The target is a PH domain-containing protein.

Target sequence: MEQQIEAKLTGTDSTIDGTLEPIAYGNFTKAYEFKSVDGTLHLIIAQEADGGWIRLTGTEPYLSSWIDELAAQVG

Starting antibody Fv, numbered sequentially along each chain: VH: QVQLKESGPGLVAPSQSLSITCTVSGFDLSYNDVNWVRQPPEKGLEWLGMIYPLGDTEYNSALKSRLSITKDNSKSQVFLKMNSLQTDDTARYYCAMLKIGRGRDYWGQGTLVTVSA VL: NIMMTQSPSSLAVSAGEKVTMSCKSSQSLSYNKGKKRHLAWYQQKPGQSPKLLIYWASTRYSGVPDRFTGSGSGTDFTLTINSVQTEDLAVYYCHQYLSLYTFGGGTKLEIK

Predicted complex (target, then binder):
Amino acid sequence: MEQQIEAKLTGTDSTIDGTLEPIAYGNFTKAYEFKSVDGTLHLIIAQEADGGWIRLTGTEPYLSSWIDELAAQVG
Amino acid sequence: QVQLKESGPGLVAPSQSLSITCTVSGFDLSYNDVNWVRQPPEKGLEWLGMIYPLGDTEYNSALKSRLSITKDNSKSQVFLKMNSLQTDDTARYYCAMLKIGRGRDYWGQGTLVTVSA
Amino acid sequence: NIMMTQSPSSLAVSAGEKVTMSCKSSQSLSYNKGKKRHLAWYQQKPGQSPKLLIYWASTRYSGVPDRFTGSGSGTDFTLTINSVQTEDLAVYYCHQYLSLYTFGGGTKLEIK
């Protein structure tokens, strides 16, 4: 159904390139795993029933704004 | 109805370890994080750390070497352990679900831990 | 680590007066391309647990009276109480949630 997509995060010095892959977790309607190309960042986000997004896990350093950046890139 | 309740030892001797249990109800630990915050008497709030739904943890960097947060999702319990206690670790210890960006904020009543010889 | 500094440490006012208090962060809480400001205010009344008052710098939490107003951006934020009520006796903490979590040292509000 949903396919892996290329995604970007805004880093301190440059864009952090990576991929978003749909995953299944619990009763979430949508959940995605982000992995950066260089292997240093890993985030899992999920959409709650009311449409908002949360972080389920991830690698530090982490910015809370990255949840919204990734959510905007999923269709 | 979301509730969090801390249960701790009350009095602990210096150099010993602190163990506190947070028992939650009204939400599922496999979907929600839990935070630990402490407050020394007549002083401010200090964030200690958190555990994410998937079980990874983050800690206040100043305290990280002494802290361990774990949980048991099936028992709805989160555990805080702090090693090598000193008298300035005397505080009220809270557990909280802090989904601030989602407009959700729930705190336990806190449990007082006194570190005294 | 993002450090948070509040001022003043305490103040006393009469009921009905306007109060402002300041919170400064060591780094911007406004993400470069987003407009969200990762700053919250907590209220802690004597003997109670902290309660969320304001988030996203200016959004009131459910049930918070409109006399409470949050403002500011970047590194400088203000909580304003337009007409202080006796039940507003509390310590007010600012709190950043951009990178992990940090509380300010608090501002104690007393009512004369």

All structures here are predictions, and every stated effect on binding comes from a computed interface score rather than an experiment.

## Design 1: heavy-chain 99

Heavy-chain K99->Q is far inferior to the starting design by the score. The lysine, in CDR-H3, forms a salt bridge with target E48, while the glutamine variant cannot be placed reliably on the target. Losing a positive charge beside this acidic residue is a plausible cause in this sequence.

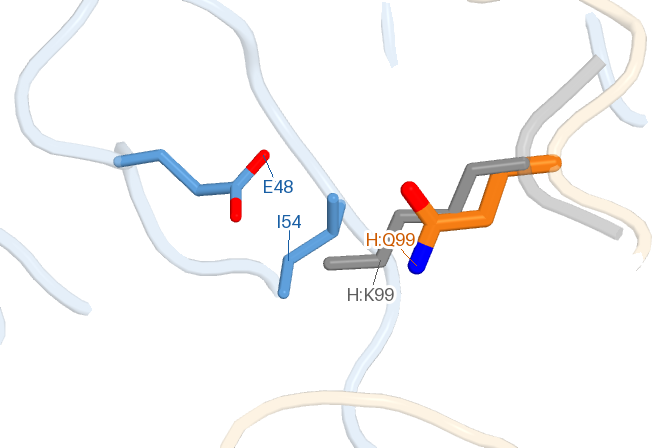
Heavy-chain K99->Q is shown with the old side chain in gray, the new one in orange, and target E48 and I54 in blue. Throughout, dashed lines are the polar contacts of just the one model drawn; the discussion ignores those that don't recur across predictions.

## Design 2: light-chain 97

With light-chain Y97->H, the score is about level with that of the start, which remains the current lead. Both residues hydrogen-bond to target S64 through the CDR-L3 backbone, which probably explains why one ring can replace the other.

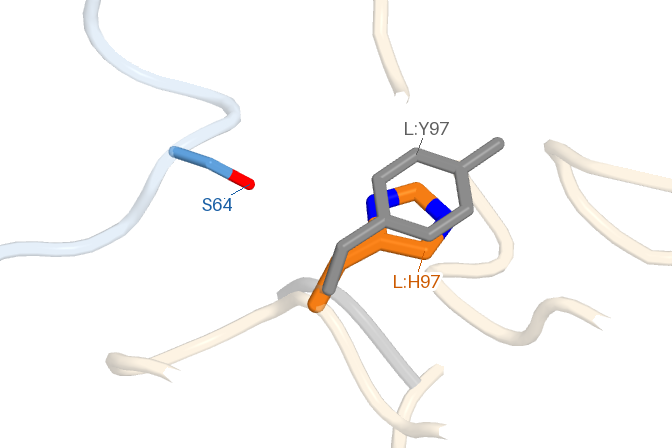
Light-chain Y97->H is shown beside target S64.

## Design 3: heavy-chain 31, 54 and 56

Together, heavy-chain Y31->W, L54->Y and D56->N give a design far inferior by the score. In the current lead, heavy-chain Y31 lies along the target loop from Y25 to F28 and hydrogen-bonds to N27. In CDR-H2, L54 rests against target Y25, L56 and T57, and D56 hydrogen-bonds to that threonine. No dependable binding arrangement emerges for the variant. The larger rings may crowd these loops, but no single change can be blamed.

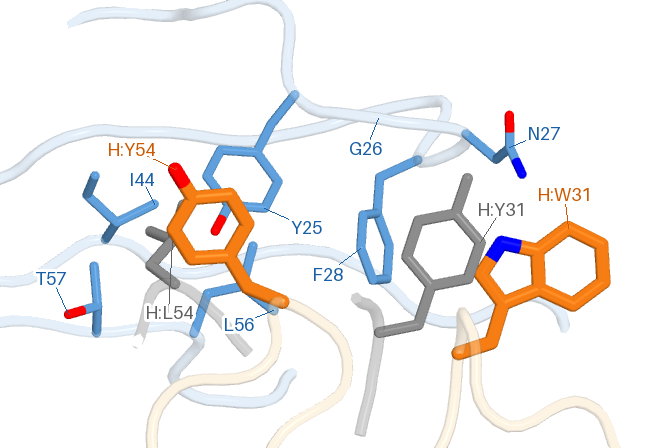
Heavy-chain Y31->W and L54->Y appear with target Y25 to F28, I44, L56 and T57.

## Design 4: heavy-chain 30, 54 and 102

Heavy-chain S30->W, L54->I and R102->T make the design far inferior to the current lead. Beforehand, S30 and L54 both meet target Y25, the serine through its backbone, while R102 forms salt bridges with target E48 and D50 and lies against G52 and I54. The variant's placement is uncertain, so lost charge, added bulk and altered branching all remain possible causes.

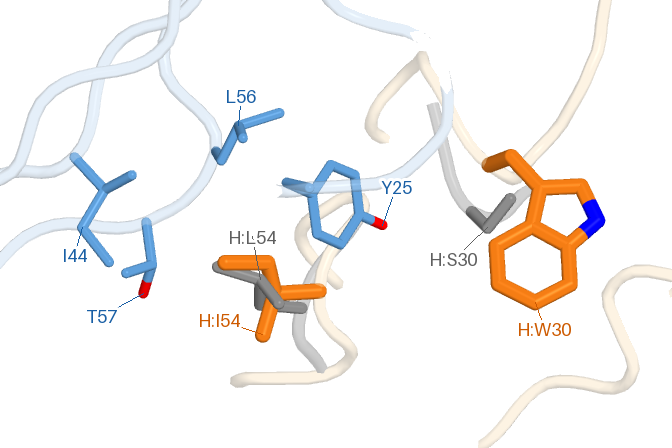
Heavy-chain L54->I and S30->W are drawn with target Y25, I44, L56 and T57.

## Design 5: heavy-chain 99

By the score, heavy-chain K99->F is far inferior to the current lead. Phenylalanine cannot replace the salt bridge to target E48, and the prediction settles on no trustworthy complex. As with glutamine, the starting interface appears to rely on this charge.

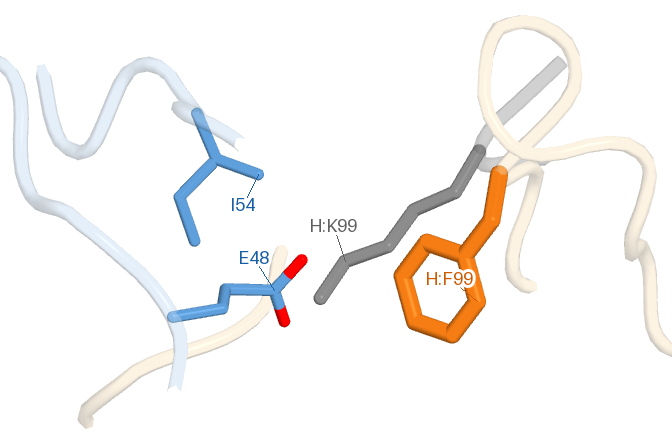
Heavy-chain K99->F is laid onto the earlier design's pose, near target E48 and I54.

## Design 6: heavy-chain 102, light-chain 31 and 98

Combining heavy-chain R102->L with light-chain Y31->I and L98->T proves far inferior by the score. Leucine lacks the charge that pairs with target E48 and D50. Isoleucine lacks the hydroxyl that light-chain Y31 offers to target E69 and the T10 backbone, and threonine has less nonpolar surface for target L63. The variant is not positioned well enough to read its contacts, and these effects cannot be separated.

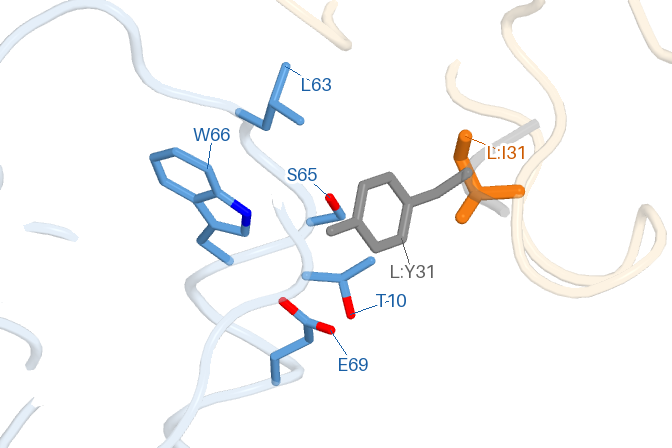
Light-chain Y31->I is overlaid on the earlier design's pose, with target T10, L63, S65, W66 and E69.

## Design 7: heavy-chain 52 and 101, light-chain 98

Combining heavy-chain Y52->F and G101->R with light-chain L98->Y proves superior by the score, and all three changes enter the current lead. Where glycine makes no lasting contact, heavy-chain R101 reaches a target helix, hydrogen-bonding to the backbone and side chain of S64, lying against I67 and forming a salt bridge with D68.

Heavy-chain F52 stays against target R55 and L56 but gives up the hydrogen bond to R55. Light-chain Y98 retains the contact with target L63 and the backbone-to-backbone bond with S64. Target S64 loses its other bonds to the backbone of light-chain 97 and 98 and gains light-chain H38 as a partner. The arginine's reach and charge suit this helix, although the gain belongs to the changes as a group.

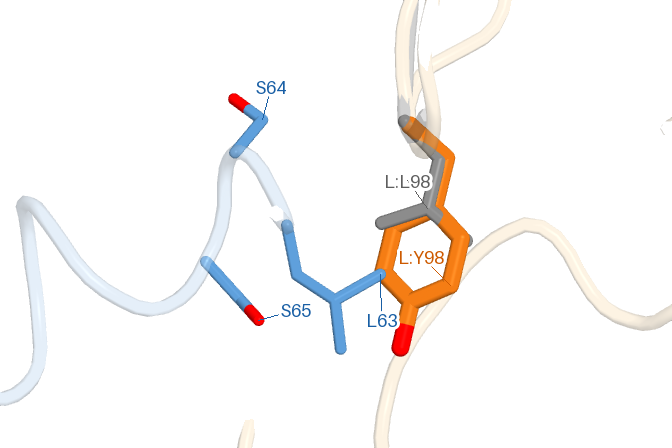
Light-chain L98->Y is shown with target L63, S64 and S65.

## Design 8: heavy-chain 53

Heavy-chain P53->Y leaves the design far inferior to the current lead. The proline sits against target L56, whereas the tyrosine variant has no credible placement. A large ring may not fit here, or CDR-H2 may need proline's rigidity.

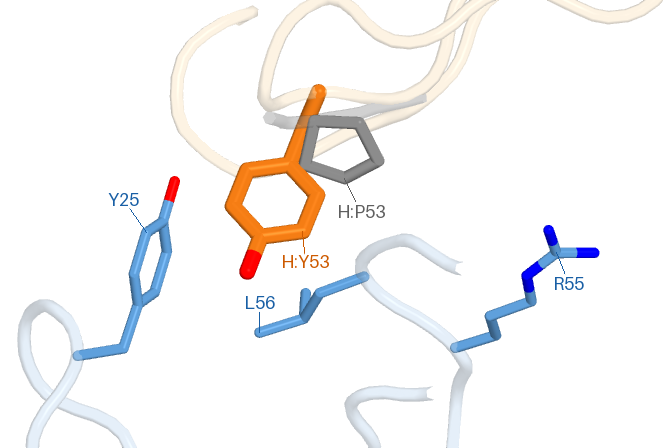
Heavy-chain P53->Y is superimposed on the earlier design's pose, beside target Y25, R55 and L56.

## Design 9: heavy-chain 31 and 104, light-chain 36

The design carrying heavy-chain Y31->L and R104->N plus light-chain K36->I is inferior by the score. Leucine keeps only the contact with target F28, losing Y25, G26 and the hydrogen bond to the N27 backbone. Heavy-chain 104 loses a marginal contact with target E48. On the light chain, I36 cannot keep the salt bridge to target D68, and H38 no longer bonds to target S64. Reduced loop coverage and lost charge pairing could both contribute.

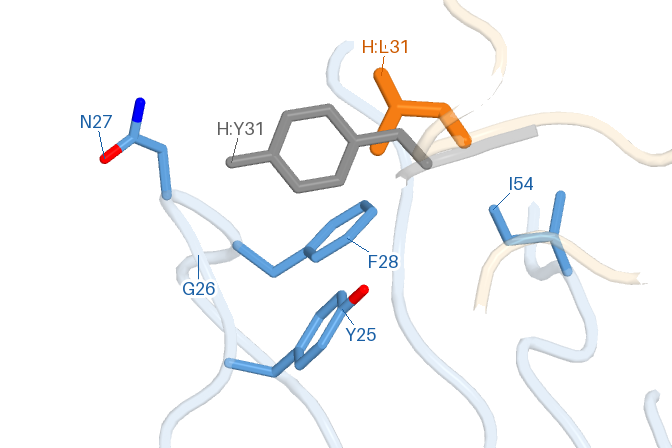
Heavy-chain Y31->L appears with target Y25 to F28 and I54.

## Design 10: light-chain 31

Light-chain Y31->D is superior by the score and is carried forward. In the design it replaces, this CDR-L1 tyrosine contacts only target T10. Aspartate merely grazes target S65, but neighboring light-chain N32 now rests against target T10 and hydrogen-bonds to it. A small polar residue may let the loop settle more favorably, since the aspartate's own contacts do not explain the gain.

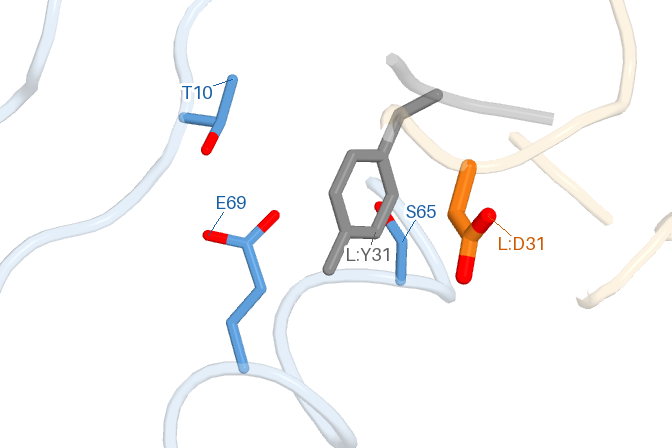
Light-chain Y31->D is drawn with target T10, S65 and E69.

## Design 11: heavy-chain 102 and 104, light-chain 100

Against the current lead, heavy-chain R102->Y and R104->Q with light-chain L100->Q are inferior. The arginines' salt bridges to the target's E48 and D50 patch disappear. Heavy-chain Y102 instead lies against target G52 and W53 and bonds to the W53 backbone, while Q104 makes no stable contact. Light-chain 100 goes from resting on target E60 to skimming E60 and Y62. A new salt bridge between heavy-chain E58 and target R55 apparently does not cover the losses.

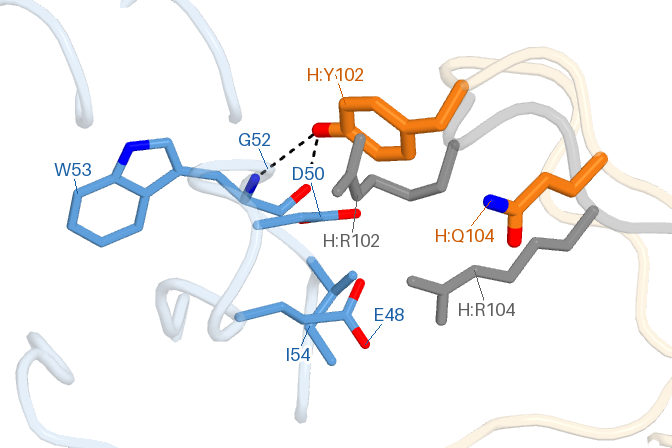
Heavy-chain R102->Y and R104->Q are shown with target E48, D50, G52, W53 and I54.

## Design 12: light-chain 98

The reversion light-chain Y98->L is roughly equivalent by the score, so the current lead keeps tyrosine. Either residue contacts target L63 and makes the backbone-to-backbone bond with S64, although light-chain H38 loses its hold on S64 in the leucine variant. This suggests that the gain in design 7 comes mainly from its heavy-chain changes.

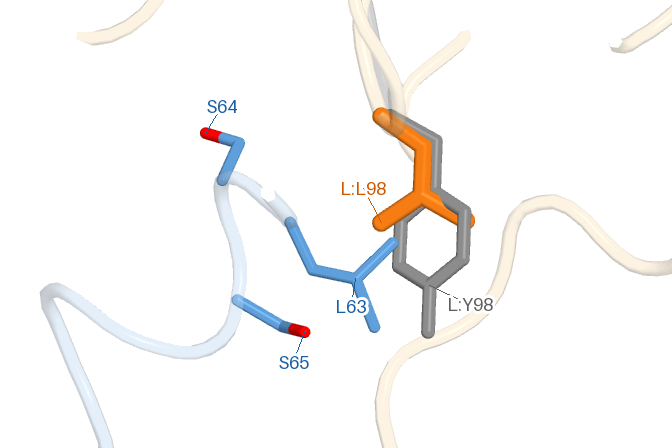
Light-chain Y98->L appears beside target L63, S64 and S65.

## Design 13: heavy-chain 30 and 102, light-chain 35

Heavy-chain S30->A and R102->T, joined by light-chain K35->G, yield an inferior score. Alanine preserves the backbone bond to target Y25, and light-chain 35 has no persistent contact in either form. The clearest difference is at heavy-chain 102, where threonine only brushes target E48 and G52 and the salt bridges vanish. That is a likely cause, though not an isolated one: light-chain D31 also comes near the like-charged target D68, and light-chain N32 loses its bond to target T10.

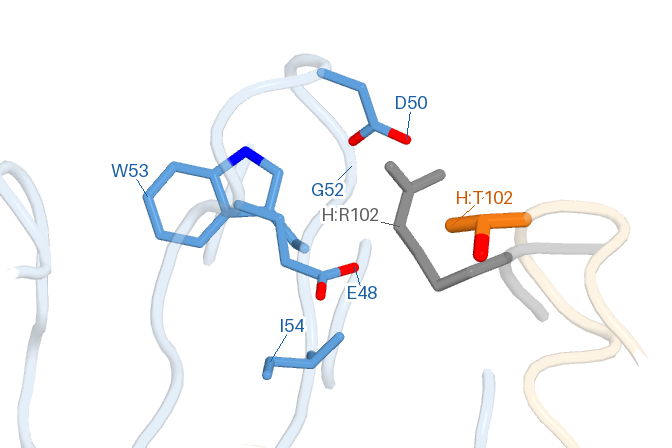
Heavy-chain R102->T is drawn with target E48, D50, G52, W53 and I54.

## Design 14: heavy-chain 52 and 101, light-chain 99

With heavy-chain F52->L and R101->D and light-chain S99->R, the design is inferior to the current lead. Aspartate loses all of the arginine's contacts with target S64, I67 and D68, as might be expected of a short acid facing an acidic site. Leucine keeps target R55 and L56 but no longer reaches T57. Light-chain R99 trades a bond to the target Y62 backbone for a salt bridge with E60 and contact with L63. These gains, and new backbone bonds nearby, seem too small to compensate.

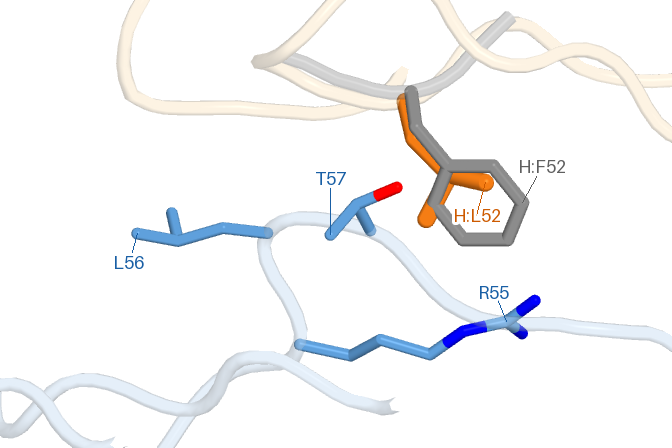
Heavy-chain F52->L is shown against target R55, L56 and T57.

## Design 15: light-chain 33

The score is essentially unmoved by light-chain K33->I, and the change is not kept. Lysine has no regular partner on the target, whereas isoleucine rests against E69. Elsewhere, heavy-chain Y31 gains a bond to target N27 and heavy-chain R104 a salt bridge with target D50, while light-chain N32 lets go of target T10. The gains and losses may cancel.

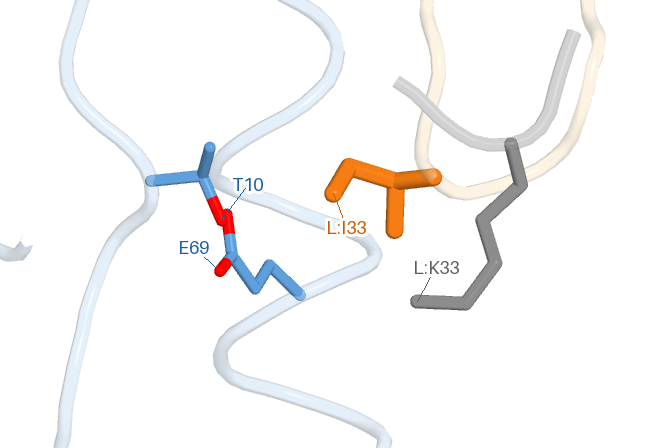
Light-chain K33->I appears with target T10 and E69.

## Design 16: light-chain 31

Light-chain D31->L comes out inferior by the score. Leucine touches more of the target than aspartate does, covering T10, S65 and E69, but light-chain N32 loses its contacts with T10. The same loss is tolerated in design 15, so it is unlikely to be the whole reason. As aspartate outranks both tyrosine and leucine, this polar patch may disfavor a bulky, largely nonpolar side chain at this position.

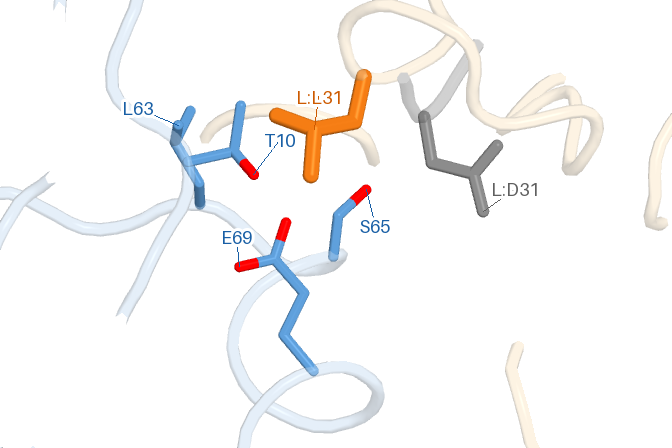
Light-chain D31->L is drawn with target T10, L63, S65 and E69.

## Design 17: heavy-chain 99

Made in the current lead, heavy-chain K99->Q is superior by the score and is kept. The salt bridge with target E48 gives way to a glancing contact with I54, and heavy-chain L54 gains a backbone-to-backbone bond with target L56.

The same change is far inferior in design 1, so its effect depends on the surrounding sequence. With heavy-chain R101 now gripping the target helix, and R102 and R104 already paired with target E48, the lysine may have become a surplus charge in a strongly positive loop. The contacts alone do not establish this.

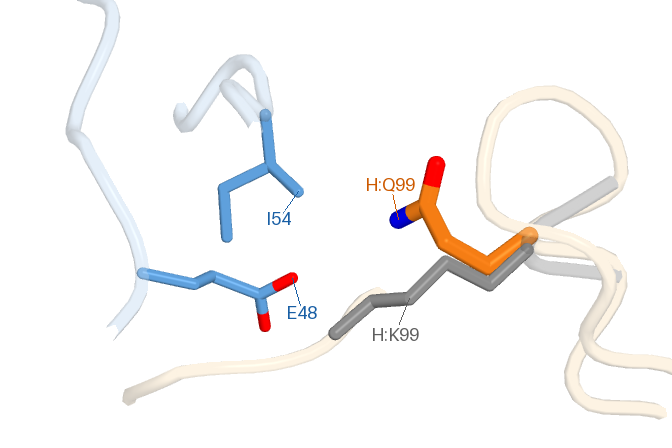
Heavy-chain K99->Q is shown near target E48 and I54.

## Design 18: heavy-chain 30 and 52, light-chain 100

Heavy-chain S30->N and F52->P with light-chain L100->V are far inferior to the current lead by the score. The antibody shifts on the target. Phenylalanine spans target R55 to G58 and Y62, whereas proline meets Y25 instead, and light-chain 100 moves from target Y62 to N27. Heavy-chain 30 loses its bond to target Y25, and heavy-chain D56 its bond to the target G58 backbone. Replacing a central ring with a backbone-constraining proline could drive the shift, but the other changes may share the blame.

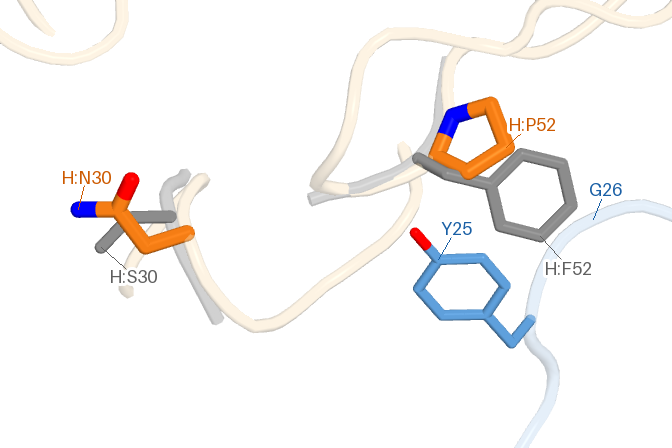
Heavy-chain F52->P and S30->N appear with target Y25 and G26, with the old binder laid onto the new pose.

## The resulting antibody

Design 17 is the best overall, far superior to the start by the score and with a confidently predicted interface. It carries heavy-chain Y52->F, K99->Q and G101->R, and light-chain Y31->D and L98->Y.

Final sequence: VH: QVQLKESGPGLVAPSQSLSITCTVSGFDLSYNDVNWVRQPPEKGLEWLGMIFPLGDTEYNSALKSRLSITKDNSKSQVFLKMNSLQTDDTARYYCAMLQIRRGRDYWGQGTLVTVSA VL: NIMMTQSPSSLAVSAGEKVTMSCKSSQSLSDNKGKKRHLAWYQQKPGQSPKLLIYWASTRYSGVPDRFTGSGSGTDFTLTINSVQTEDLAVYYCHQYYSLYTFGGGTKLEIK

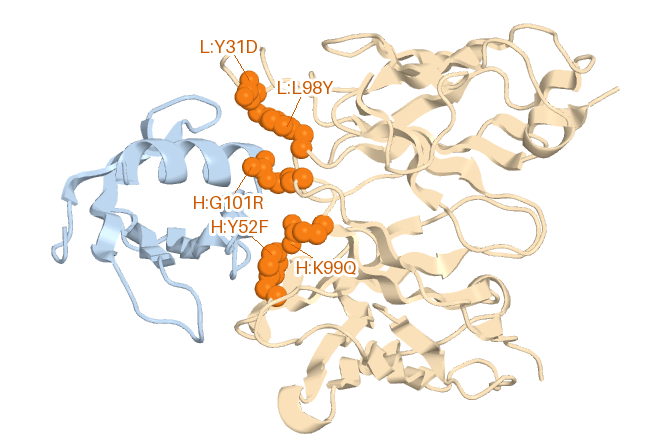
The whole final complex shows the target in pale blue, the binder in pale orange, and side chains that differ from the start as orange spheres.

## What the predictions favor

The predictions favor long, positive side chains at two acidic sites on the target. Heavy-chain R102, supported by R104, serves the E48 and D50 patch, while heavy-chain R101 and light-chain K36 serve D68. Every design that removes one of these is inferior, though always alongside other changes. Heavy-chain 99 depends on context: lysine is favored in the starting sequence, and glutamine once the other retained changes are present.

Against the target loops at Y25 to F28 and L56 to Y62, the favored surface is aromatic at heavy-chain 31 and 52, with proline at 53, leucine at 54 and a hydrogen-bonding aspartate at 56. Light-chain L100 extends it onto target Y62. Of these, only the proline is tested alone. Light-chain 31 does best as a small, polar aspartate, while light-chain 97 and 98, whose hydrogen bonds use the backbone, tolerate histidine and leucine respectively.

For predicted binding, the things to avoid are neutral or acidic replacements for the CDR-H3 arginines, a large ring at heavy-chain 53, loss of the rings at heavy-chain 31 and 52, and nonpolar bulk at light-chain 31.